The target is NicS, a helix-turn-helix transcriptional repressor from Spirochaetota, and the sequence used may cover only one domain. The site is mostly helical, with aromatic residues (Y61, Y65, Y71) among charged ones (E64, D72, D133, R137).

Target: MKDTFHNLSEEKRERIIRAALGEFAASGYEKATLDGVVQAAGISKGGLYEYISSKEDLFRYLLEYSYGAMYDFIISDDEGQRMPADPVERTRHIALRVVDYYLANPEIITFLVKTSRISDPLHRKWVEAAFGDYFLRLFESCDYSKIRFDPARIRSLLSWLLAKTRNDFTDALAGSNSPEICRETYLGEWEFFFFCSD

Starting nanobody: EVKLVESGGGLVQPGGSLRLSCAASGSILRFFLMGWYRQTPGKQRDLVADITLRGSTKYGDSVKGRFTISRDNTKNTVYLQMNSLKPEDTAVYYCYGKDIGEDKYWGQGTQVTVSS

This is the structural model for those sequences.
């Protein structure tokens, strides 16, 4: 993003961000257009190019914005600051918190799920880097002393479980009428994983 | 191209206080994450504190309750208030900012020495 974007009022930045999230969530990366973004934001196309260099530039910004917003939600209160020391229990704690974020932010999670399914190696690299950075931060100061496997291998499994359950939730919500049923199914999936970890 | 410049380091007695500043040459709103790492000779850089664009803070275990990070977006500056300083806090303190993807920005560092 250009410095001109960062110098905008917060209201105008958020309006552009929300318009762009909506466009990418609805169409996916390949079909999303800057025309769709400018129309939803109520600005000119020439005006948008004052703030961004390309569709890819906007996509990369939204990726960091979305994972950053989820991270902020997870750590925003005392429960987020005082997570369990055990990495498996911490992952469950994060999952149970973040499901309410998914329900409140359907465009963000639809965007993230669609981006997780992009086959282009460069875009996948951006997605993995952004997710991995925030995931590693969430797992700082974990106690691996009771884990018989390499910590990096355990974190890889736990990150896969988080992504899988997010994607399953999003798919169920797209095919379901009831957010409450989707939430119960998501929580039940995590309860099953805990049962298996015993 | 944004540059980060640390200031406010120096020599201080145990139990004393220092305030570090990290001034940016451009808008810090480009950084989804800003903060401080510290390094002692022969060791890796350790997280001291960071703050997200939305103001959420995270602290290293050894500094919780003693250090406070804040950001002033209008002055393009991040601050680290360091209270109840201990000899173990002696290190070079680096400001950092995380932009899009893997783009990380580091300052040159400022020395903090806690000694009687």
């Amino acid at each position: 993003m250009k410095d001109t974007f960062h110098n905008l009022s917060e209201e105008k930045r958020e309006r552009i961000i929300r318009a762009a999230l909506g466009e990418f969530a609805a169409s996916g990366y390949e079909k999303a257009t800057l025309d769709g973004v400018v129309q939803a934001a109520g600005i000119s196309k020439g005006g948008l190019y004052e703030y961004i260099s390309s569709k890819e530039d906007l996509f990369r910004y939204l990726l960091e914005y979305s994972y950053g917003a989820m991270y902020d939600f997870i750590i925003s209160d005392d429960e987020g600051q005082r997570m369990p020391a055990d990495p498996v229990e911490r992952t469950r704690h994060i999952a149970l918190r973040v499901v309410d974020y998914y329900l409140a932010n359907p465009e963000i999670i639809t965007f993230l799920v669609k981006t997780s399914r992009i086959s282009d190696p460069l875009h996948r690299k951006w997605v993995e880097a952004a997710f991995g950075d925030y995931f590693l931060r969430l797992f700082e100061s974990c106690d691996y002393s009771k884990i018989r496997f390499d910590p990096a291998r355990i974190r890889s499994l736990l990150s896969w479980l988080l992504a899988k359950t997010r994607n399953d939730f999003t798919d169920a919500l797209a095919g379901s009428n009831s957010p409450e049923i989707c939430r119960e199914t998501y929580l039940g999936e995590w309860e099953f994983f805990f049962f298996c970890s015993d | 191209e944004v540059k980060l410049v640390e200031s406010g380091g120096g020599l201080v007695q145990p139990g004393g206080s220092l305030r570090l500043s990290c001034a940016a040459s451009g808008s810090i709103l480009r950084f989804f994450l800003m903060g401080w790492y510290r390094q002692t000779p022969g060791k890796q850089r350790d997280l001291v504190a960071d703050i997200t664009l939305r103001g959420s803070t995270k602290y290293g275990d050894s500094v919780k309750g003693r250090f406070t990070i804040s950001r002033d977006n209008t002055k393009n500056t991040v601050y680290l208030q360091m209270n109840s300083l201990k000899p173990e806090d002696t290190a070079v303190y680096y400001c950092y900012g995380k932009d899009i993807g893997e783009d990380k920005y580091w300052g040159q560092g400022t020395q903090v020495t806690v000694s009687s």

Structures and outcomes alike are computed by a prediction model, not measured. Numbering runs sequentially along each chain, without an antibody scheme. Swaps are always in the binder, and the residues they touch are the target's. Each design is compared with the reference, the best so far.

In the starting nanobody, L33 in CDR1 rests on the target's R137, and E102 in CDR3 on A129. Should we expect L33→Y and E102→F to change binding? Yes, the prediction improves, and this becomes the reference. Y33 hydrogen-bonds to D133 and lies against Y134 and R137, while F102 stays on A129. Broader aromatic contact may help, but neither swap is tested alone.

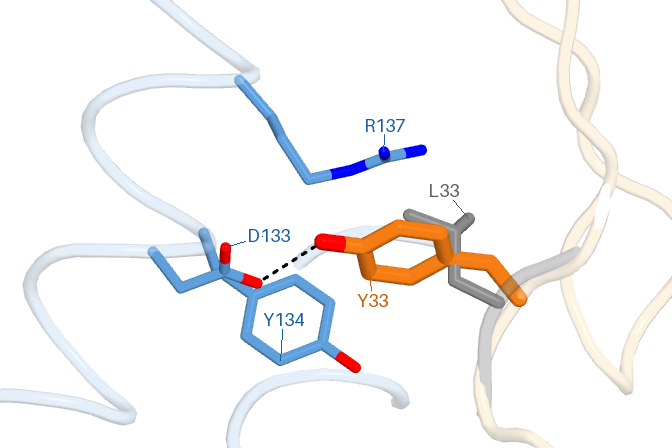
L33→Y near the target's D133, Y134 and R137, with the old side chain gray, the new one orange and target residues blue. The close-ups each come from a single predicted structure, whose polar contacts are dashed; the text follows the consensus of the predictions, so the two can differ.

Y33 bonds to the target's D133, while L29 in CDR1 grazes H6 and T57 in CDR2 grazes I75. Is a design with L29→M, Y33→E and T57→S predicted to bind better? No, far worse, with no reliable pose. Glutamate removes the ring and may repel D133.

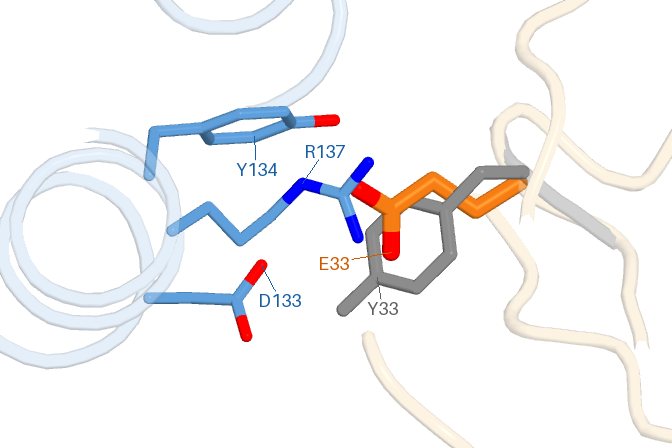
Y33→E, overlaid on the reference pose, with the target's D133, Y134 and R137.

In CDR2, R54 bonds to the target's Y65 and D72, and K58 to E140 and the R137 backbone. The backbone of G101 in CDR3 bonds to E64. Do R54→K, K58→L and G101→D strengthen, weaken or preserve binding? They strengthen it, by this estimate, and all carry forward. K54 merely touches D72, L58 touches E140, and D101 skims R60. The binder's F102 now reaches W126, but with several polar bonds lost, the contacts do not readily explain the gain.

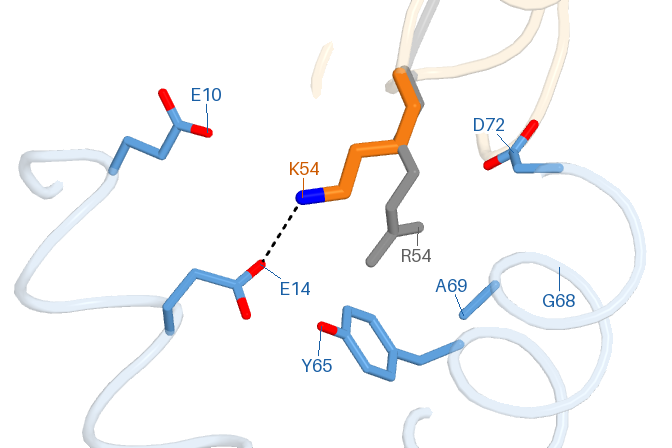
R54→K with the target's Y65, G68, A69 and D72.

Y33 still bonds to the target's D133, S56 in CDR2 bonds to D72, and D99 in CDR3 brushes E64. Would Y33→L, S56→N and D99→I impair recognition? Yes, predicted recognition falls sharply, and the model cannot place the binder confidently. Losing tyrosine's hydroxyl or aspartate's charge may contribute.

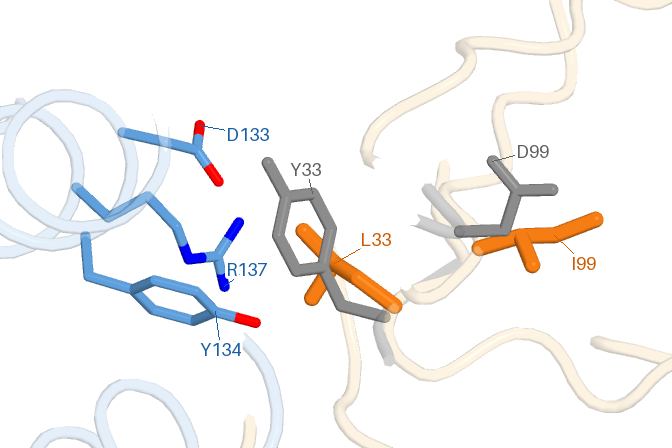
Y33→L and D99→I, overlaid on the reference pose, with the target's D133, Y134 and R137.

F32 in CDR1 lies against the target's Y61, E64 and Y65, and S56 contacts D72 and I75. Are F32→N and S56→N enhancing, neutral or detrimental? Enhancing, in the prediction, so the reference takes both. The pose shifts: N32 hydrogen-bonds to Y134 and the E64 backbone, while N56 keeps the D72 bond and adds contact with S76. Small amides may allow a closer polar fit. N56 also appeared in the previous design, so it is evidently tolerable in some settings.

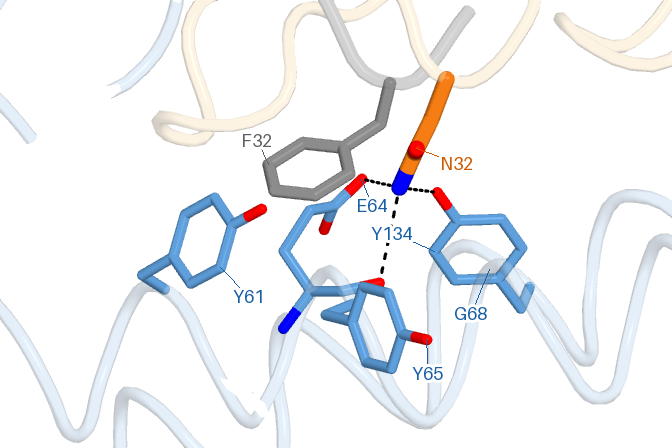
F32→N with the target's Y61, E64, Y65 and Y134.

Y33 now leans on the target's Y134 and R137, and F102 on R60, L63 and E64. Should we expect Y33→P and F102→W to leave binding intact? No, it is predicted to become much worse. W102 touches more residues, including W126 and A130, and P33 meets Y71 and R137, but the binder's N32 loses its earlier hydrogen bonds. Proline may distort that neighbor.

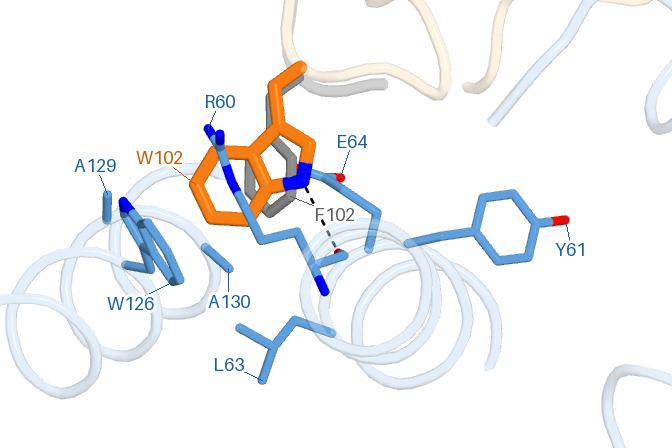
F102→W with the target's R60, L63, W126 and A130.

T52 in CDR2 touches the target's Y71 and I75 and hydrogen-bonds to D72, while Y96 in CDR3 bonds to R137. Do T52→F and Y96→Q make a better predicted binder? No, a far poorer one. Q96 keeps its bond, but F52, lying against G68, Y71 and D72, has no hydroxyl to offer the aspartate. That loss is a plausible cause.

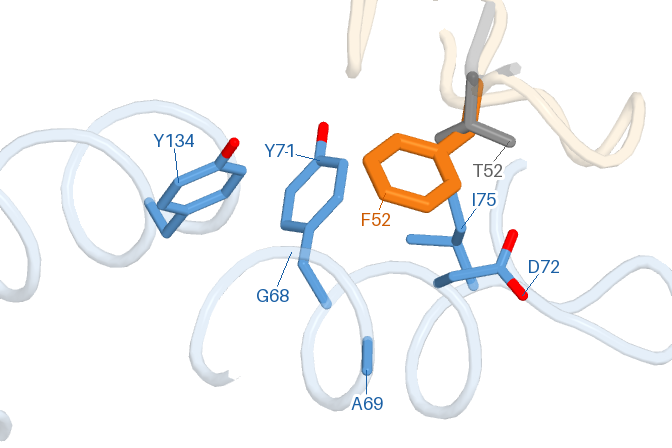
T52→F with the target's G68, Y71, D72 and I75.

Y33 and Y96 both contact the target's R137, and I100 in CDR3 rests on Y61. What is the best estimate for Y33→S, Y96→H and I100→L? Stronger binding, and all three join the reference. S33 hydrogen-bonds to R137, H96 hardly reaches it, and L100 spans Y61 and Y65. Smaller residues around R137 may let CDR2 settle, since the binder's D50 gains contact with Y71 and L58 with G80. Position 33 evidently does not need a ring.

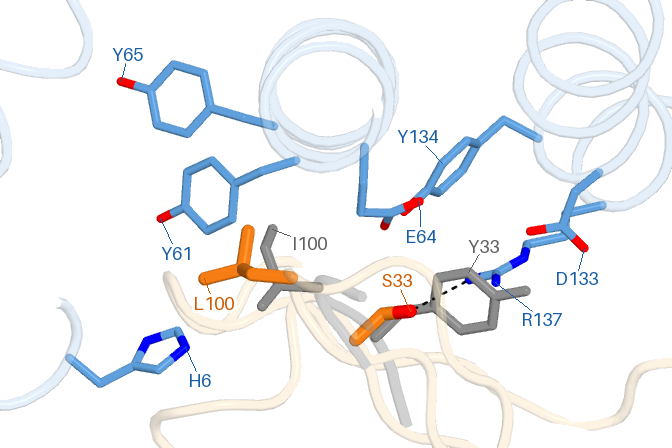
Y33→S and I100→L with the target's Y61, Y65, Y134 and R137.

L58 now nestles among the target's Y71, I75, G80, R137 and L138. D99 brushes E64, and L100 covers Y61 and Y65. Is it true that L58→H, D99→T and L100→P would impair recognition? True, and severely so in the model, which finds no dependable pose. Histidine may suit the largely nonpolar patch poorly, and proline may bend CDR3.

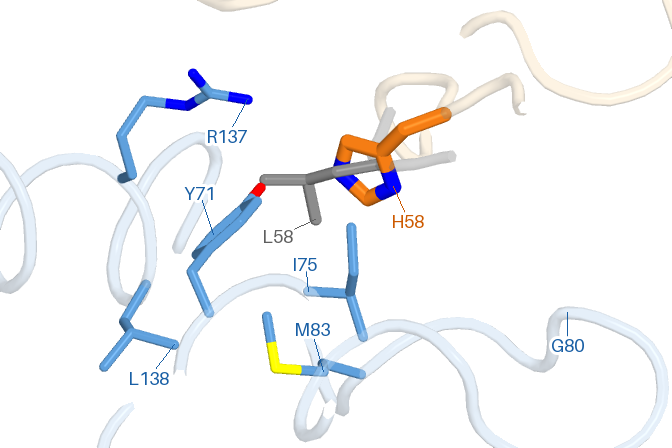
L58→H with the target's Y71, I75, G80, R137 and L138.

R30 in CDR1 forms a salt bridge with the target's D3, D50 in CDR2 forms one with R137, and N56 bonds to D72. How should we classify R30→N, D50→W and N56→T? As strongly detrimental to predicted affinity, leaving the pose uncertain. Removing both charge pairs while adding tryptophan's bulk is a likely reason.

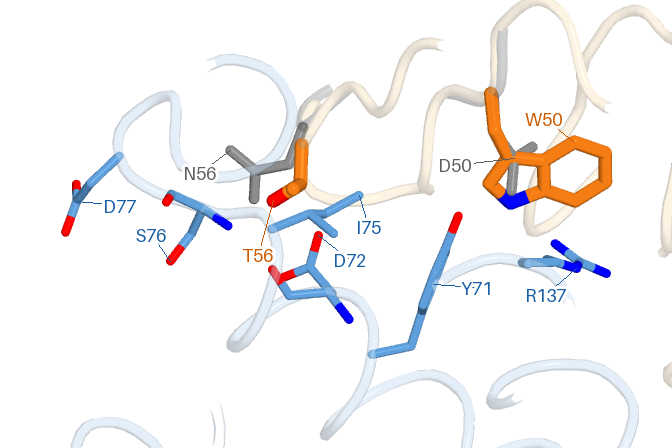
N56→T and D50→W, overlaid on the reference pose, with the target's Y71, D72 and R137.

Y59 in CDR2 touches the target's Q81, L100 covers Y61 and Y65, and F102 sits among R60, L63, E64, W126 and A130. Should Y59→F, L100→V and F102→M change binding? Yes, greatly for the worse, by this prediction. F59 leaves Q81, V100 trades Y65 for H6, and the binder's N32 loses its Y134 bond. M102 keeps the same neighbors, though perhaps without filling the space as a ring does.

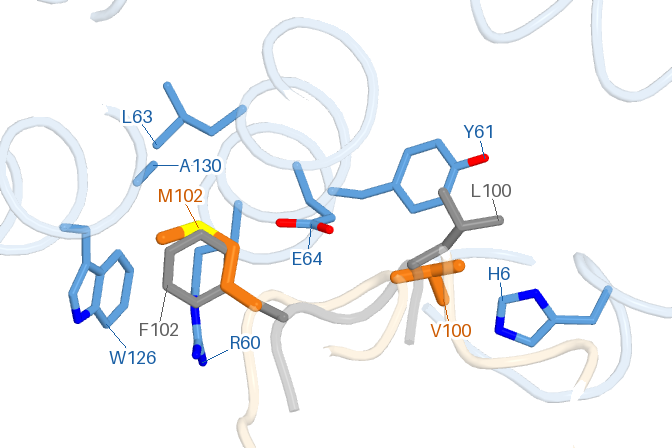
F102→M and L100→V with the target's H6, Y61, L63 and W126.

N56 bonds to the target's D72, D101 bonds to H6 and the M1 backbone, and F102 fills the patch by L63 and W126. Is the design with N56→H, D101→I and F102→Q predicted to be better? No, much worse, and no convincing complex emerges. Isoleucine's side chain cannot hydrogen-bond, and glutamine probably suits the nonpolar patch poorly.

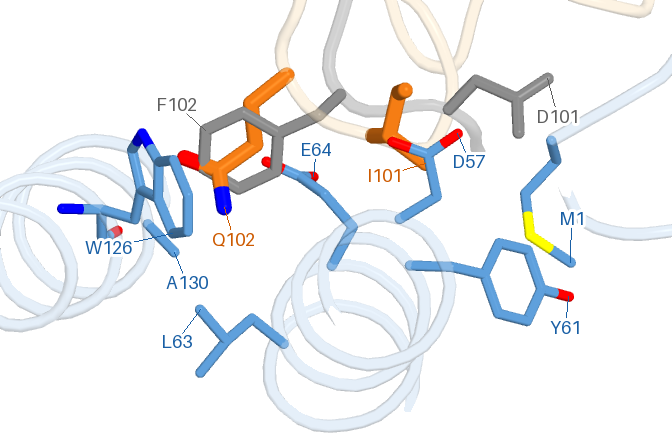
F102→Q and D101→I with the target's M1, L63, W126 and A130.

D101 holds the target's M1 and H6, and K104 in CDR3 pairs with D133. Do D101→G and K104→I strengthen, weaken or preserve binding? They weaken it greatly, by this estimate, and the placement becomes unreliable. Earlier references had glycine at 101, so either the lost K104 salt bridge matters or the current pose has come to depend on D101.

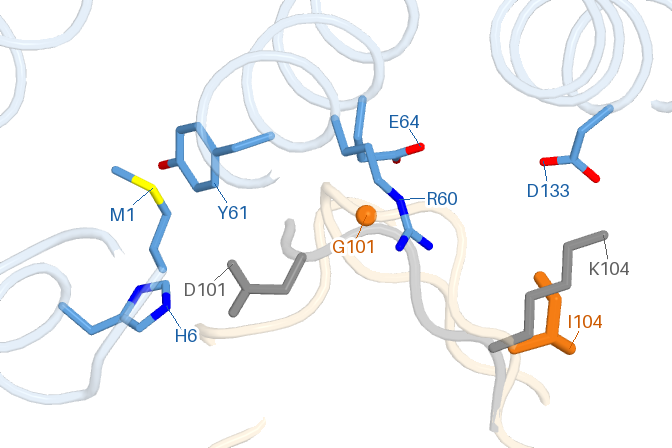
D101→G and K104→I, overlaid on the reference pose, with the target's M1, H6 and D133.

L100 lies on the target's Y61 and Y65, and F102 reaches L63 and W126. Would L100→I and F102→L impair recognition? Yes, predicted recognition declines. I100 exchanges Y65 for H6, L102 loses L63 and W126, and the binder's R30 loses its D3 salt bridge. Even similar hydrophobic shapes seem to fit less well.

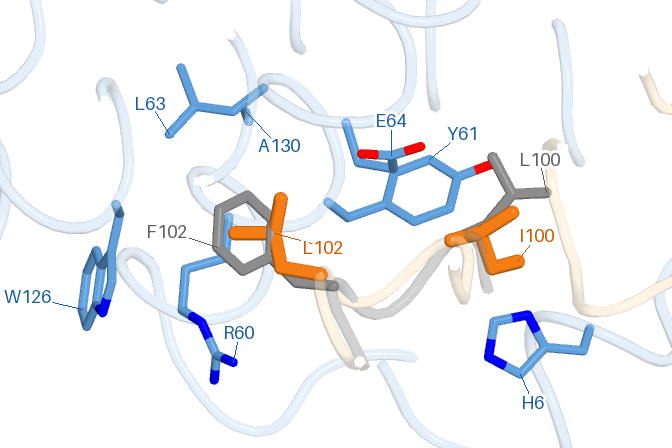
F102→L and L100→I with the target's H6, Y61, L63 and W126.

D99 only skims the target's E64, whereas F102 is surrounded by L63, W126 and their neighbors. Are D99→R and F102→Y enhancing, neutral or detrimental? Highly detrimental in the model, with no trustworthy pose. The added hydroxyl may not fit, or D99 may help shape its loop.

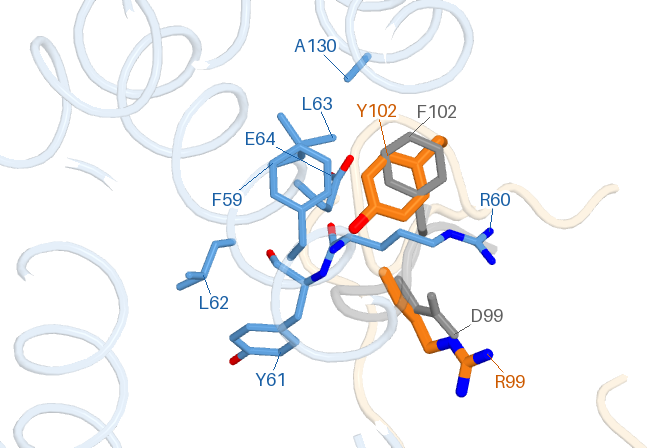
F102→Y and D99→R, overlaid on the reference pose, with the target's R60, L63, E64 and A130.

D50 bonds to the target's Y71 and R137, and L100 rests on Y61 and Y65. Should we expect D50→E and L100→M to leave binding intact? No, the prediction drops steeply. E50 keeps both bonds, but M100 abandons both tyrosines for H6, and the binder's L58 loses L138. The longer side chains may nudge the binder out of position.

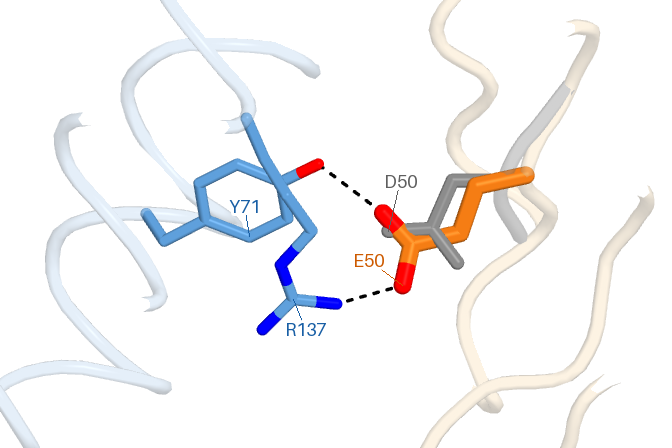
D50→E with the target's Y71 and R137.

L58 sits by the target's I75 and L138, D99 near E64, and F102 against R60, L63 and W126. Do L58→M, D99→L and F102→R give a better predicted binder? No, a much weaker one that the model cannot dock with confidence. Arginine would bring positive charge into a partly nonpolar patch beside R60, which may be unfavorable.

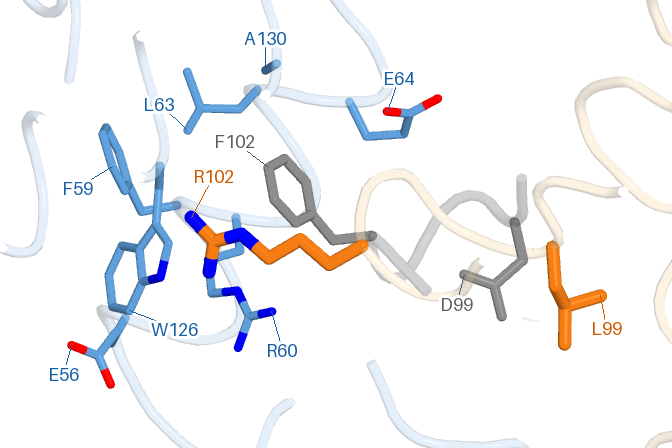
F102→R and D99→L, overlaid on the reference pose, with the target's R60, L63, E64 and W126.

The best design overall is the reference established by Y33→S, Y96→H and I100→L. Relative to the start, it carries N32, S33, K54, N56, L58, H96, L100, D101 and F102. Its modelled interface is confident, and it is predicted to bind far better.

Final nanobody: EVKLVESGGGLVQPGGSLRLSCAASGSILRFNSMGWYRQTPGKQRDLVADITLKGNTLYGDSVKGRFTISRDNTKNTVYLQMNSLKPEDTAVYYCHGKDLDFDKYWGQGTQVTVSS

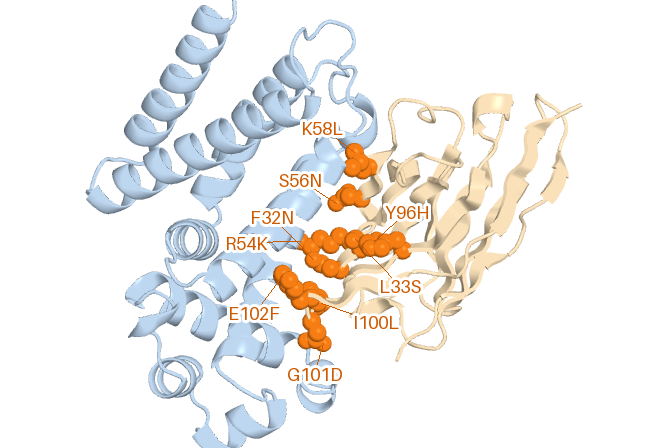
The final complex, with the target pale blue, the binder pale orange and side chains that differ from the start as orange spheres.

Because swaps come in groups, the lessons for single positions are inferences. The predictions favor three well-fitted hydrophobic residues in the binder: L58 against the target's Y71, I75 and L138, L100 across Y61 and Y65, and F102 against L63, W126 and A130. Around them, they favor compact polar side chains: N32 for E64 and Y134, S33 and D50 for R137, T52 and N56 for D72, and D101 for M1 and H6. The binder's R30, K98 and K104 supply positive partners for the target's D3, E64 and D133.

The predictions argue against larger residues at binder positions 50 and 52, proline at 33 or 100, and replacing L100 or F102 even with close relatives. Every design that alters D99 also fares badly despite its slight contact, so it is safest kept.